# Changes to a nanobody against a Legionellaceae Mth938-like protein

Target, an Mth938-like domain-containing protein from Legionellaceae: MEIQLESTEPHTIRSYSDQSVLVSDKTLYHSCIISRQSIQTTWPIHTIEELTVDHLAALLQDKPDVIILGHTGKPTLLPHIASELSKQKIGIECMPLGAACRTFNVLLSEHRAVVLGIILAG

Starting nanobody, numbered sequentially like the target: QVQLQESGGGLVQAGGSLRLSCVASGRVSSNMSYVWFRQAPGKERKFVAAIFSSGTLYAESVKGRFTISRDNAKNTVHLQMNSLKPEDTAVYYCHSLDYDTGEDYWGKGTQVTVSS

A model of the two together, with the target as the first chain:
């Protein structure tokens, strides 16, 4: 699915599928973390249910105000993780992959401190 | 299926206020977020404000002047717009996202015109 680009930011998500995302002219087939500052291509999880407090360090590396998590699985709540991040005044929003990519692009274009975590089964 | 209906737009002088409403109807779930966008003539649609489960976010151009809020009992989202400027002139669109399905929905928009 190609995304209509509203931003010239280099890390704007260009397209996505259930198995991949296109960013910075690279197609990524594994779970990854994207921010204005970086693209982390090795994130060792494959389902949203695997996410634990230990996985948060990678999401927090670029000091976000809000984390957007995109995944292809069932709707999932992360109350323990959301509670831990709230103590640091950091929001987290879990949503389907396509919605996450589109939401990230919008927030990136407004110069927000946003981090996108993409969770792929591959 | 969700339908969104915006209201509250109109003509107002600079410095004035308007309150926009977006009423969601149909199969509205409890796991929804809402975003206000606006589109000025000949321009791309731009983010204004969002209300997420974790809080609210604002475009820098409206921060301090606009307030987004929601009334879950009425499935209604509001945008309180204070200290309006001519550059706020646009069609304002309500957008919703269902976190369970990934479906997003758009209203038809409401015109806001701010005269100098």
């Amino acid at each position: 699915m190609e995304i209509q680009l509203e931003s010239t930011e280099p890390h704007t998500i260009r397209s996505y599928s259930d198995q991949s995302v296109l960013v910075s002219d690279k197609t990524l087939y594994h779970s990854c973390i994207i921010s204005r500052q970086s693209i982390q291509t090795t994130w060792p999880i494959h389902t949203i249910e695997e996410l634990t407090v230990d996985h948060l360090a990678a999401l927090l590396q670029d000091k976000p105000d809000v984390i957007i998590l995109g995944h292809t699985g069932k709707p999932t709540l992360l109350p323990h993780i959301a509670s831990e991040l709230s103590k640091q005044k950091i929001g987290i929003e879990c949503m389907p992959l396509g919605a996450a990519c589109r939401t990230f692009n919008v927030l990136l274009s407004e110069h927000r401190a946003v981090v996108l975590g993409i969770i792929l089964a591959g | 299926q969700v339908q969104l209906q915006e209201s509250g737009g109109g003509l107002v002088q600079a410095g004035g206020s308007l309150r926009l409403s977006c009423v969601a109807s149909g199969r509205v779930s409890s796991n929804m977020s809402y975003v206000w966008f606006r589109q000025a003539p000949g321009k791309e649609r731009k983010f204004v404000a969002a209300i997420f489960s974790s809080g609210t976010l604002y475009a820098e151009s409206v921060k301090g002047r606009f307030t987004i809020s929601r009334d879950n009992a009425k499935n209604t989202v509001h945008l309180q717009m204070n200290s309006l400027k001519p550059e706020d002139t646009a069609v304002y669109y309500c957008h919703s996202l269902d976190y369970d399905t990934g479906e997003d929905y758009w209203g038809k928009g409401t015109q806001v015109t701010v005269s100098s």

All structures and binding effects here were computed, and none has been tested experimentally.

1. F52I and Y99L replaced two binder aromatics. Phe52 in CDR2 lay against target Glu93, Thr103 and Leu107, while Tyr99 in CDR3 touched target Met95 and hydrogen-bonded to Glu93. Predicted binding was much weaker than for the starting design. No reliable pose emerged, perhaps because aliphatic chains could not cover the same surface as the rings.

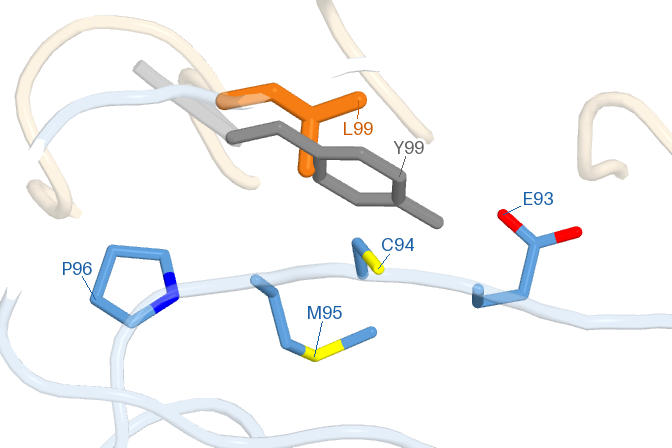
Y99L overlaid on the earlier pose near target Glu93 and Met95, with the old side chain gray, the new one orange and target residues blue. Throughout, dashed lines are the polar contacts of just the one model drawn; only those that persist from model to model count as bonds in the text.

2. This variant combined S54A, L57M, G102D and D104G. Binder Ser54 hydrogen-bonded to target Glu93, Leu57 touched target Leu107, Gly102 grazed target Pro96 and Arg102, and Asp104 formed a salt bridge with that arginine. It was predicted to bind far worse. Its placement was uncertain, and losing the salt bridge was only one possible cause.

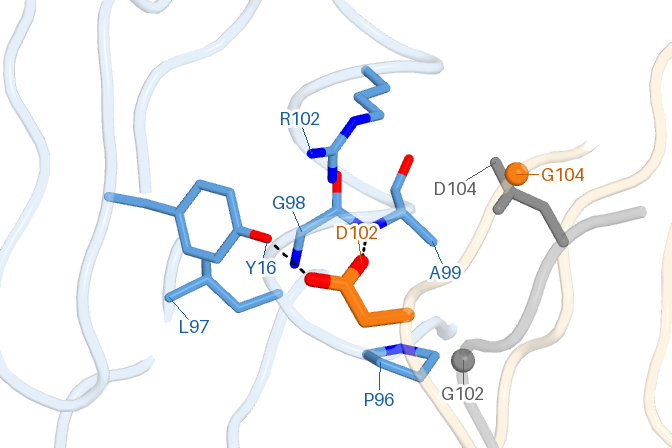
G102D and D104G beside target Pro96, Ala99 and Arg102.

3. F52Y, S54P and Y58E all fell in CDR2, where Phe52 and Ser54 met target Glu93 and Tyr58 brushed target Arg112. Predicted binding weakened sharply, with no dependable pose. Proline lacks a backbone NH and may have disrupted hydrogen bonding to the Glu93 strand.

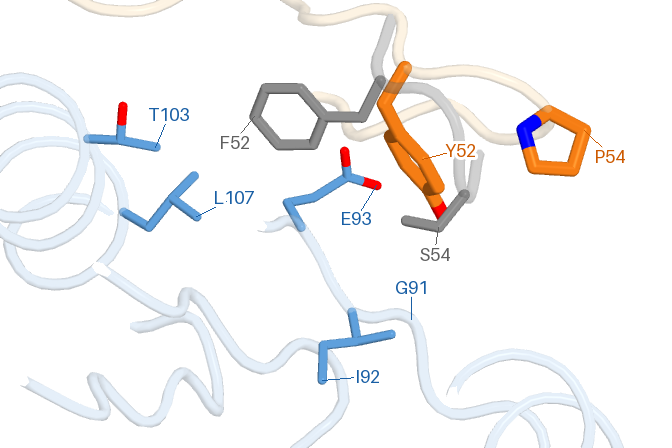
F52Y and S54P overlaid on the earlier pose near target Gly91, Glu93 and Thr103.

4. S54Y and G102D replaced the serine bonded to target Glu93 and the glycine skimming target Pro96 and Arg102. Predicted binding was stronger, and this became the running best. Binder Tyr54 kept the backbone hydrogen bond to Glu93, while Asp102 rested on Pro96 and paired with Arg102. A second carboxylate at that arginine plausibly helped, although neither change was tested alone.

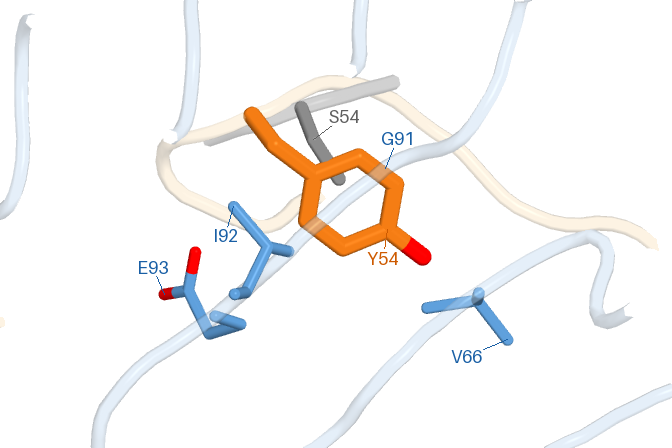
S54Y beside target Val66, Gly91 and Glu93.

5. F52D and D102N altered the binder ring lying on target Glu93 and Met95 and the aspartate paired with target Arg102. The variant was predicted to bind much worse than the running best and could not be placed reliably. Charge may explain it, since one change put an acid beside Glu93 and the other neutralized a partner of Arg102.

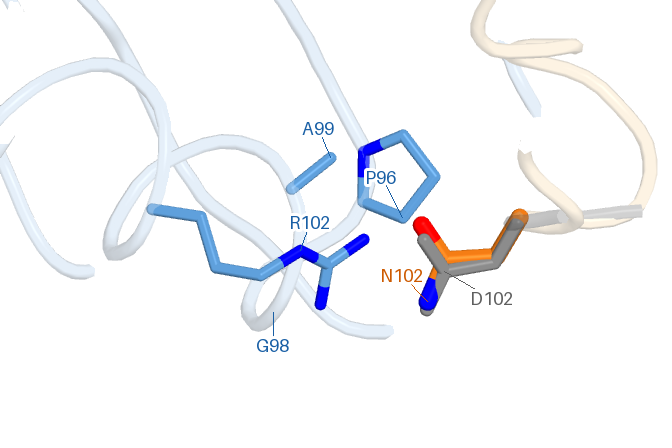
D102N overlaid on the earlier pose near target Pro96 and Arg102.

6. F52L and Y99F changed two binder residues that both touched target Glu93 and Met95, with Tyr99 also reaching Pro96 and hydrogen-bonding to Glu93. Predicted binding was far weaker, and no convincing complex formed. These modest substitutions removed a ring and a hydroxyl, and either loss could have mattered.

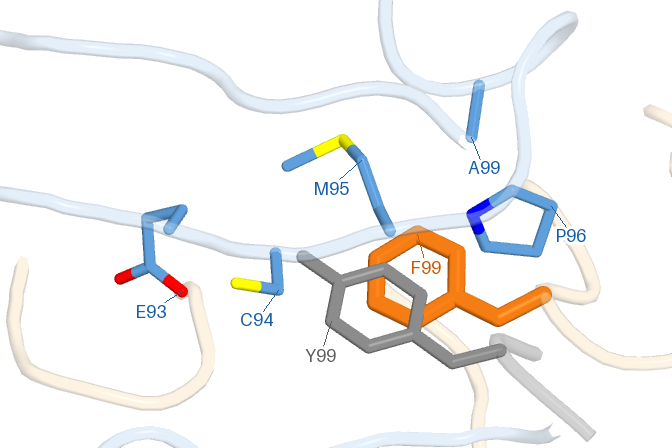
Y99F beside target Glu93, Met95 and Pro96.

7. Y58L and D104V replaced binder Tyr58, which had a backbone hydrogen bond to target Arg112, and Asp104, which paired with target Arg102. The result was much weaker predicted binding and an unsettled pose. Leucine could in principle keep a backbone bond, so the missing acid was the readier suspect.

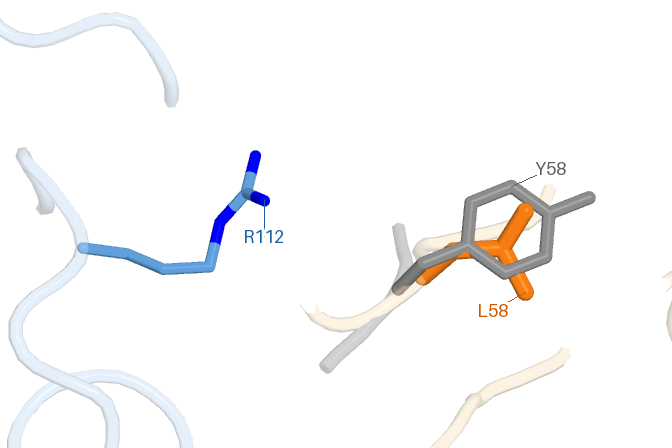
Y58L beside target Arg112.

8. L97Y and Y99I changed CDR3, where Leu97 touched target Ala99 and Tyr99 covered target Glu93, Met95 and Pro96. This variant was predicted to bind far worse. With no trustworthy pose, I could only infer that a bulky ring crowded the Ala99 helix or that isoleucine replaced tyrosine poorly.

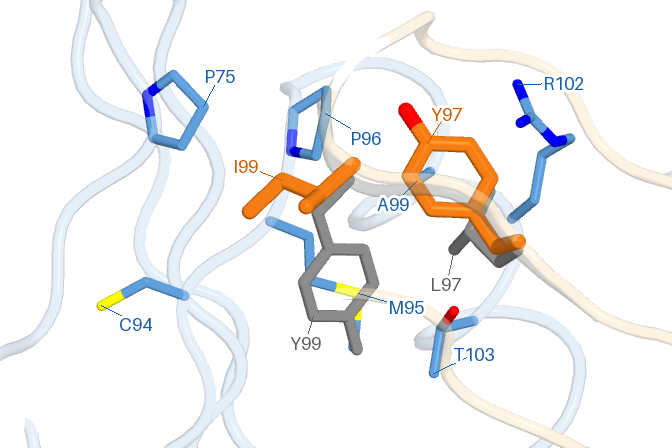
L97Y and Y99I overlaid on the earlier pose near target Met95, Pro96 and Ala99.

9. N31L, F52L and L57A came together. Binder Asn31 in CDR1 grazed target Pro75, Phe52 lay on target Glu93 and Met95, and Leu57 met target Leu107 and Arg112. Predicted binding became much weaker, leaving the pose uncertain. Shrinking both CDR2 side chains probably removed too much nonpolar contact.

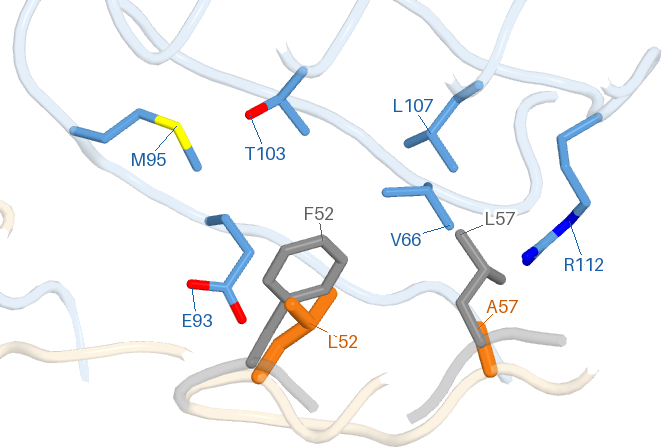
F52L and L57A near target Glu93, Met95, Leu107 and Arg112.

10. Y54I, Y58D and Y99W replaced binder tyrosines. The first two made backbone hydrogen bonds to target Glu93 and Arg112, respectively, and the third lay along target Glu93, Met95 and Pro96. The variant was predicted to bind much worse and found no reliable placement. Tryptophan may have been too large, but the contacts did not identify a cause.

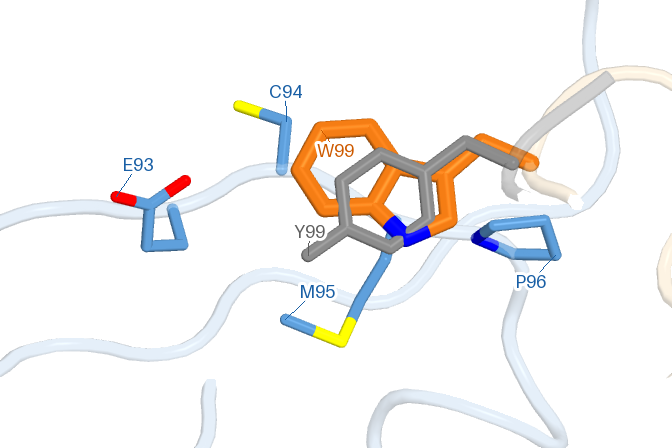
Y99W beside target Glu93, Met95 and Pro96.

11. S53L and L57I replaced binder Ser53, hydrogen-bonded to target Glu93 through both backbone and side chain, and Leu57, which touched target Leu107 and Arg112. Stronger predicted binding made this the running best. Leu53 retained the backbone bond, suggesting the hydroxyl was dispensable. Ile57 lay against target Val66 and Leu107, a nonpolar patch that may suit its branched shape. Elsewhere, binder Glu60 paired with Arg112 and Asp102 bonded to the backbone of target Ala99, while Tyr99 drew away from Glu93.

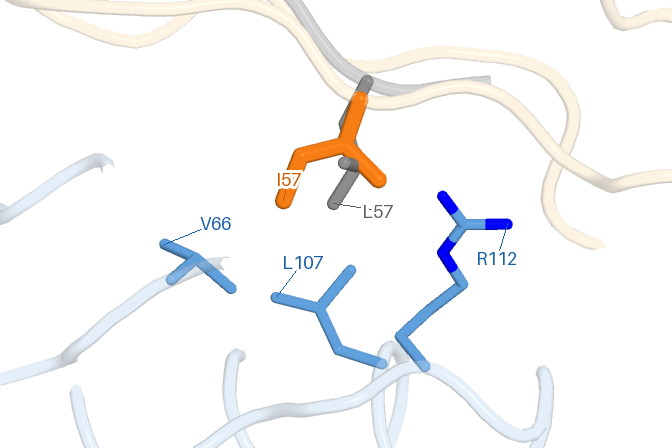
L57I beside target Val66, Leu107 and Arg112.

12. F52Q and D100L changed binder Phe52, then on target Glu93 and Thr103, and Asp100, at the fringe of target Pro75. Predicted binding was far weaker, with no credible pose. Since Asp100 made so little contact, losing the ring seemed the likelier reason.

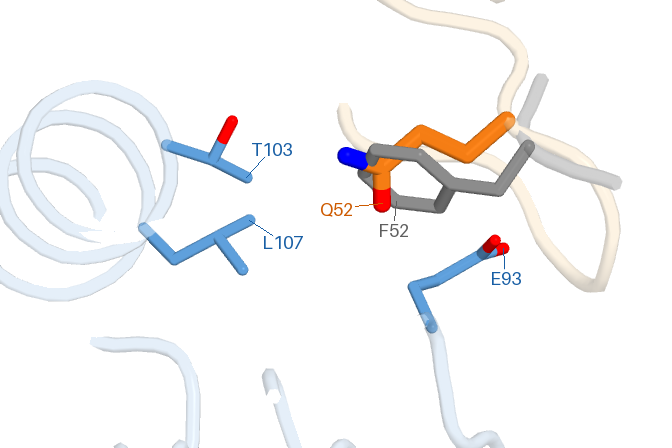
F52Q beside target Glu93, Thr103 and Leu107.

13. This variant carried L53N, I57D, Y99H and D104Y. Binder Leu53 bonded through its backbone to target Glu93, Ile57 touched target Val66 and Leu107, Tyr99 covered target Cys94 through Pro96, and Asp104 now only grazed target Arg102. It was predicted to bind much worse. The pose was unresolved, but an aspartate on the nonpolar Val66 and Leu107 patch would likely be costly.

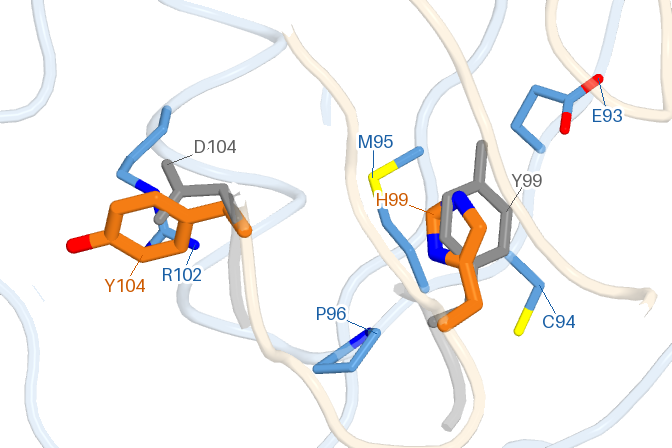
Y99H and D104Y overlaid on the earlier pose near target Met95, Pro96 and Arg102.

14. F52Y, Y58R and L97M replaced binder residues that contacted, in turn, target Glu93 and Thr103, target Arg112, and target Ala99. The variant was predicted to bind better and became the running best. Each new residue kept those contacts, including the backbone bond from position 58. Binder Glu60 lost its salt bridge to Arg112 and Asp102 its bond to Ala99, but binder Lys63 no longer sat near the like charge of Arg112. That relief may have helped, though the contacts did not clearly explain the gain.

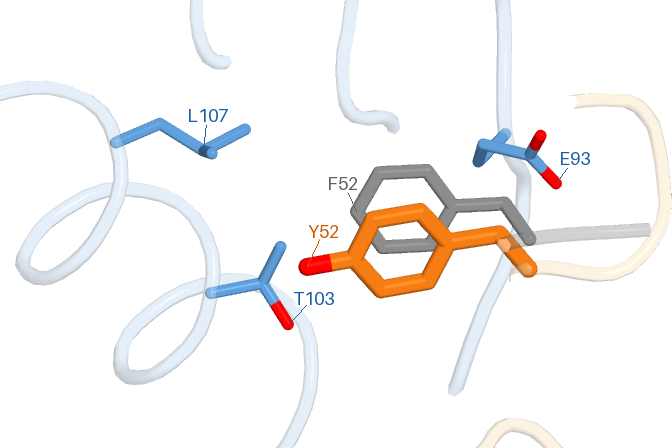
F52Y beside target Glu93, Thr103 and Leu107.

15. S29N, N31L, Y52F and D100T came next. Binder Ser29 had no consistent contact, Asn31 and Asp100 brushed target Pro75, and Tyr52 lay on target Glu93 and Thr103. Predicted binding was stronger, so these changes were carried forward. Leu31 settled against Pro75 and Phe52 also reached target Met95, while Asn29 and Thr100 remained peripheral. Binder Asp102 gained hydrogen bonds to the backbone of target Gly98 and Ala99 and regained its salt bridge with Arg102. Better nonpolar packing and a better seated aspartate may both have contributed.

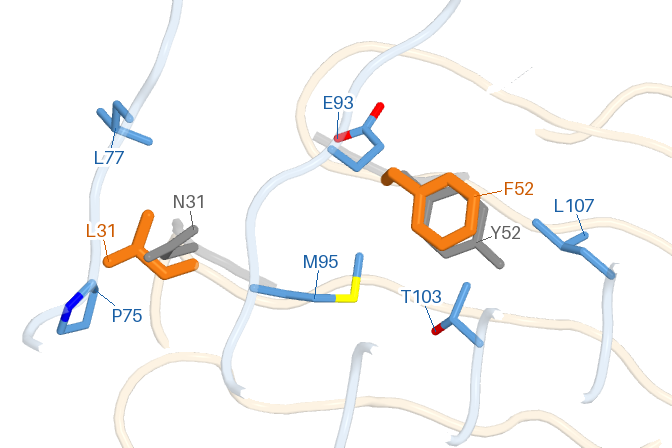
N31L and Y52F near target Pro75, Glu93, Met95 and Thr103.

16. L31I, I57K and Y99I changed binder Leu31 on target Pro75, Ile57 on target Val66 and Leu107, and Tyr99 on target Met95 and Pro96. Predicted binding was much weaker than for the running best, and no reliable pose remained. Lysine probably suited the nonpolar patch poorly, and the tyrosine ring was lost as well.

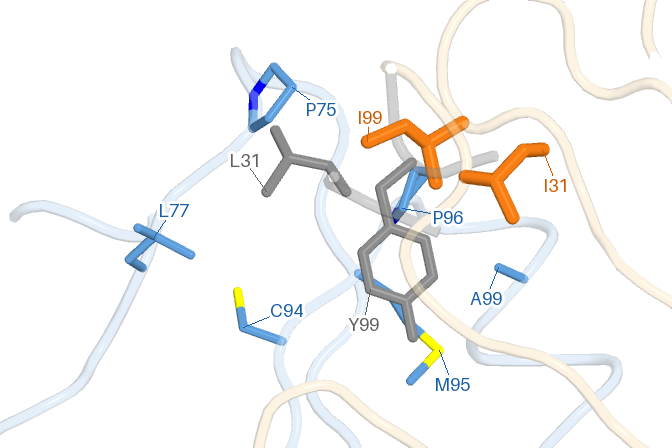
L31I and Y99I overlaid on the earlier pose near target Pro75, Met95 and Pro96.

Variant 15 was the best overall, with a confidently modeled interface and much stronger predicted binding than the start. It carried S29N, N31L, S53L, S54Y, L57I, Y58R, L97M, D100T and G102D.

Final nanobody: QVQLQESGGGLVQAGGSLRLSCVASGRVNSLMSYVWFRQAPGKERKFVAAIFLYGTIRAESVKGRFTISRDNAKNTVHLQMNSLKPEDTAVYYCHSMDYTTDEDYWGKGTQVTVSS

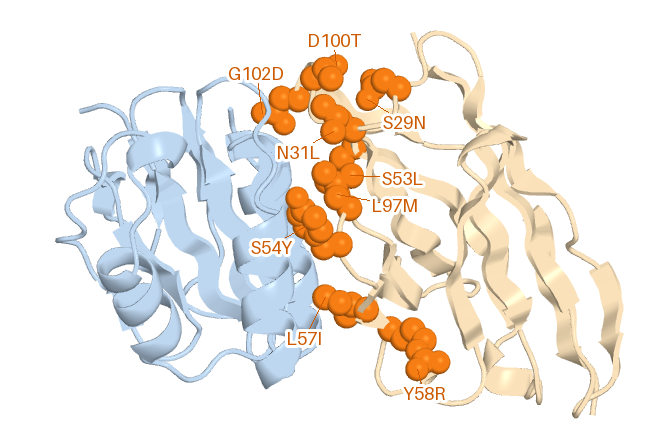
The final complex, with the target pale blue, the binder pale orange and side chains that differ from the start as orange spheres.

Because changes always came in groups, preferences at single positions remain inferences. The predictions favored backbone hydrogen bonds from binder residues 53 to 55 to target Glu93, flanked by aromatics: Phe or Tyr at 52, and Tyr at 99 over target Met95 and Pro96. Binder Tyr54 extended the final interface to target Leu78, Pro79 and Ala82. Nonpolar side chains suited the surroundings, with binder Leu31 on target Pro75, Ile57 on target Val66 and Leu107, Met97 on target Ala99, and the unchanged framework Phe37 and Phe47 on target Val106. Aspartates at binder 102 and 104 complemented target Arg102, and Tyr or Arg at 58 kept a backbone bond to target Arg112. The predictions argued against nonaromatic residues at 52, proline at 54, charge or a very small side chain at 57, acids at 58, and replacing Tyr99 or either aspartate.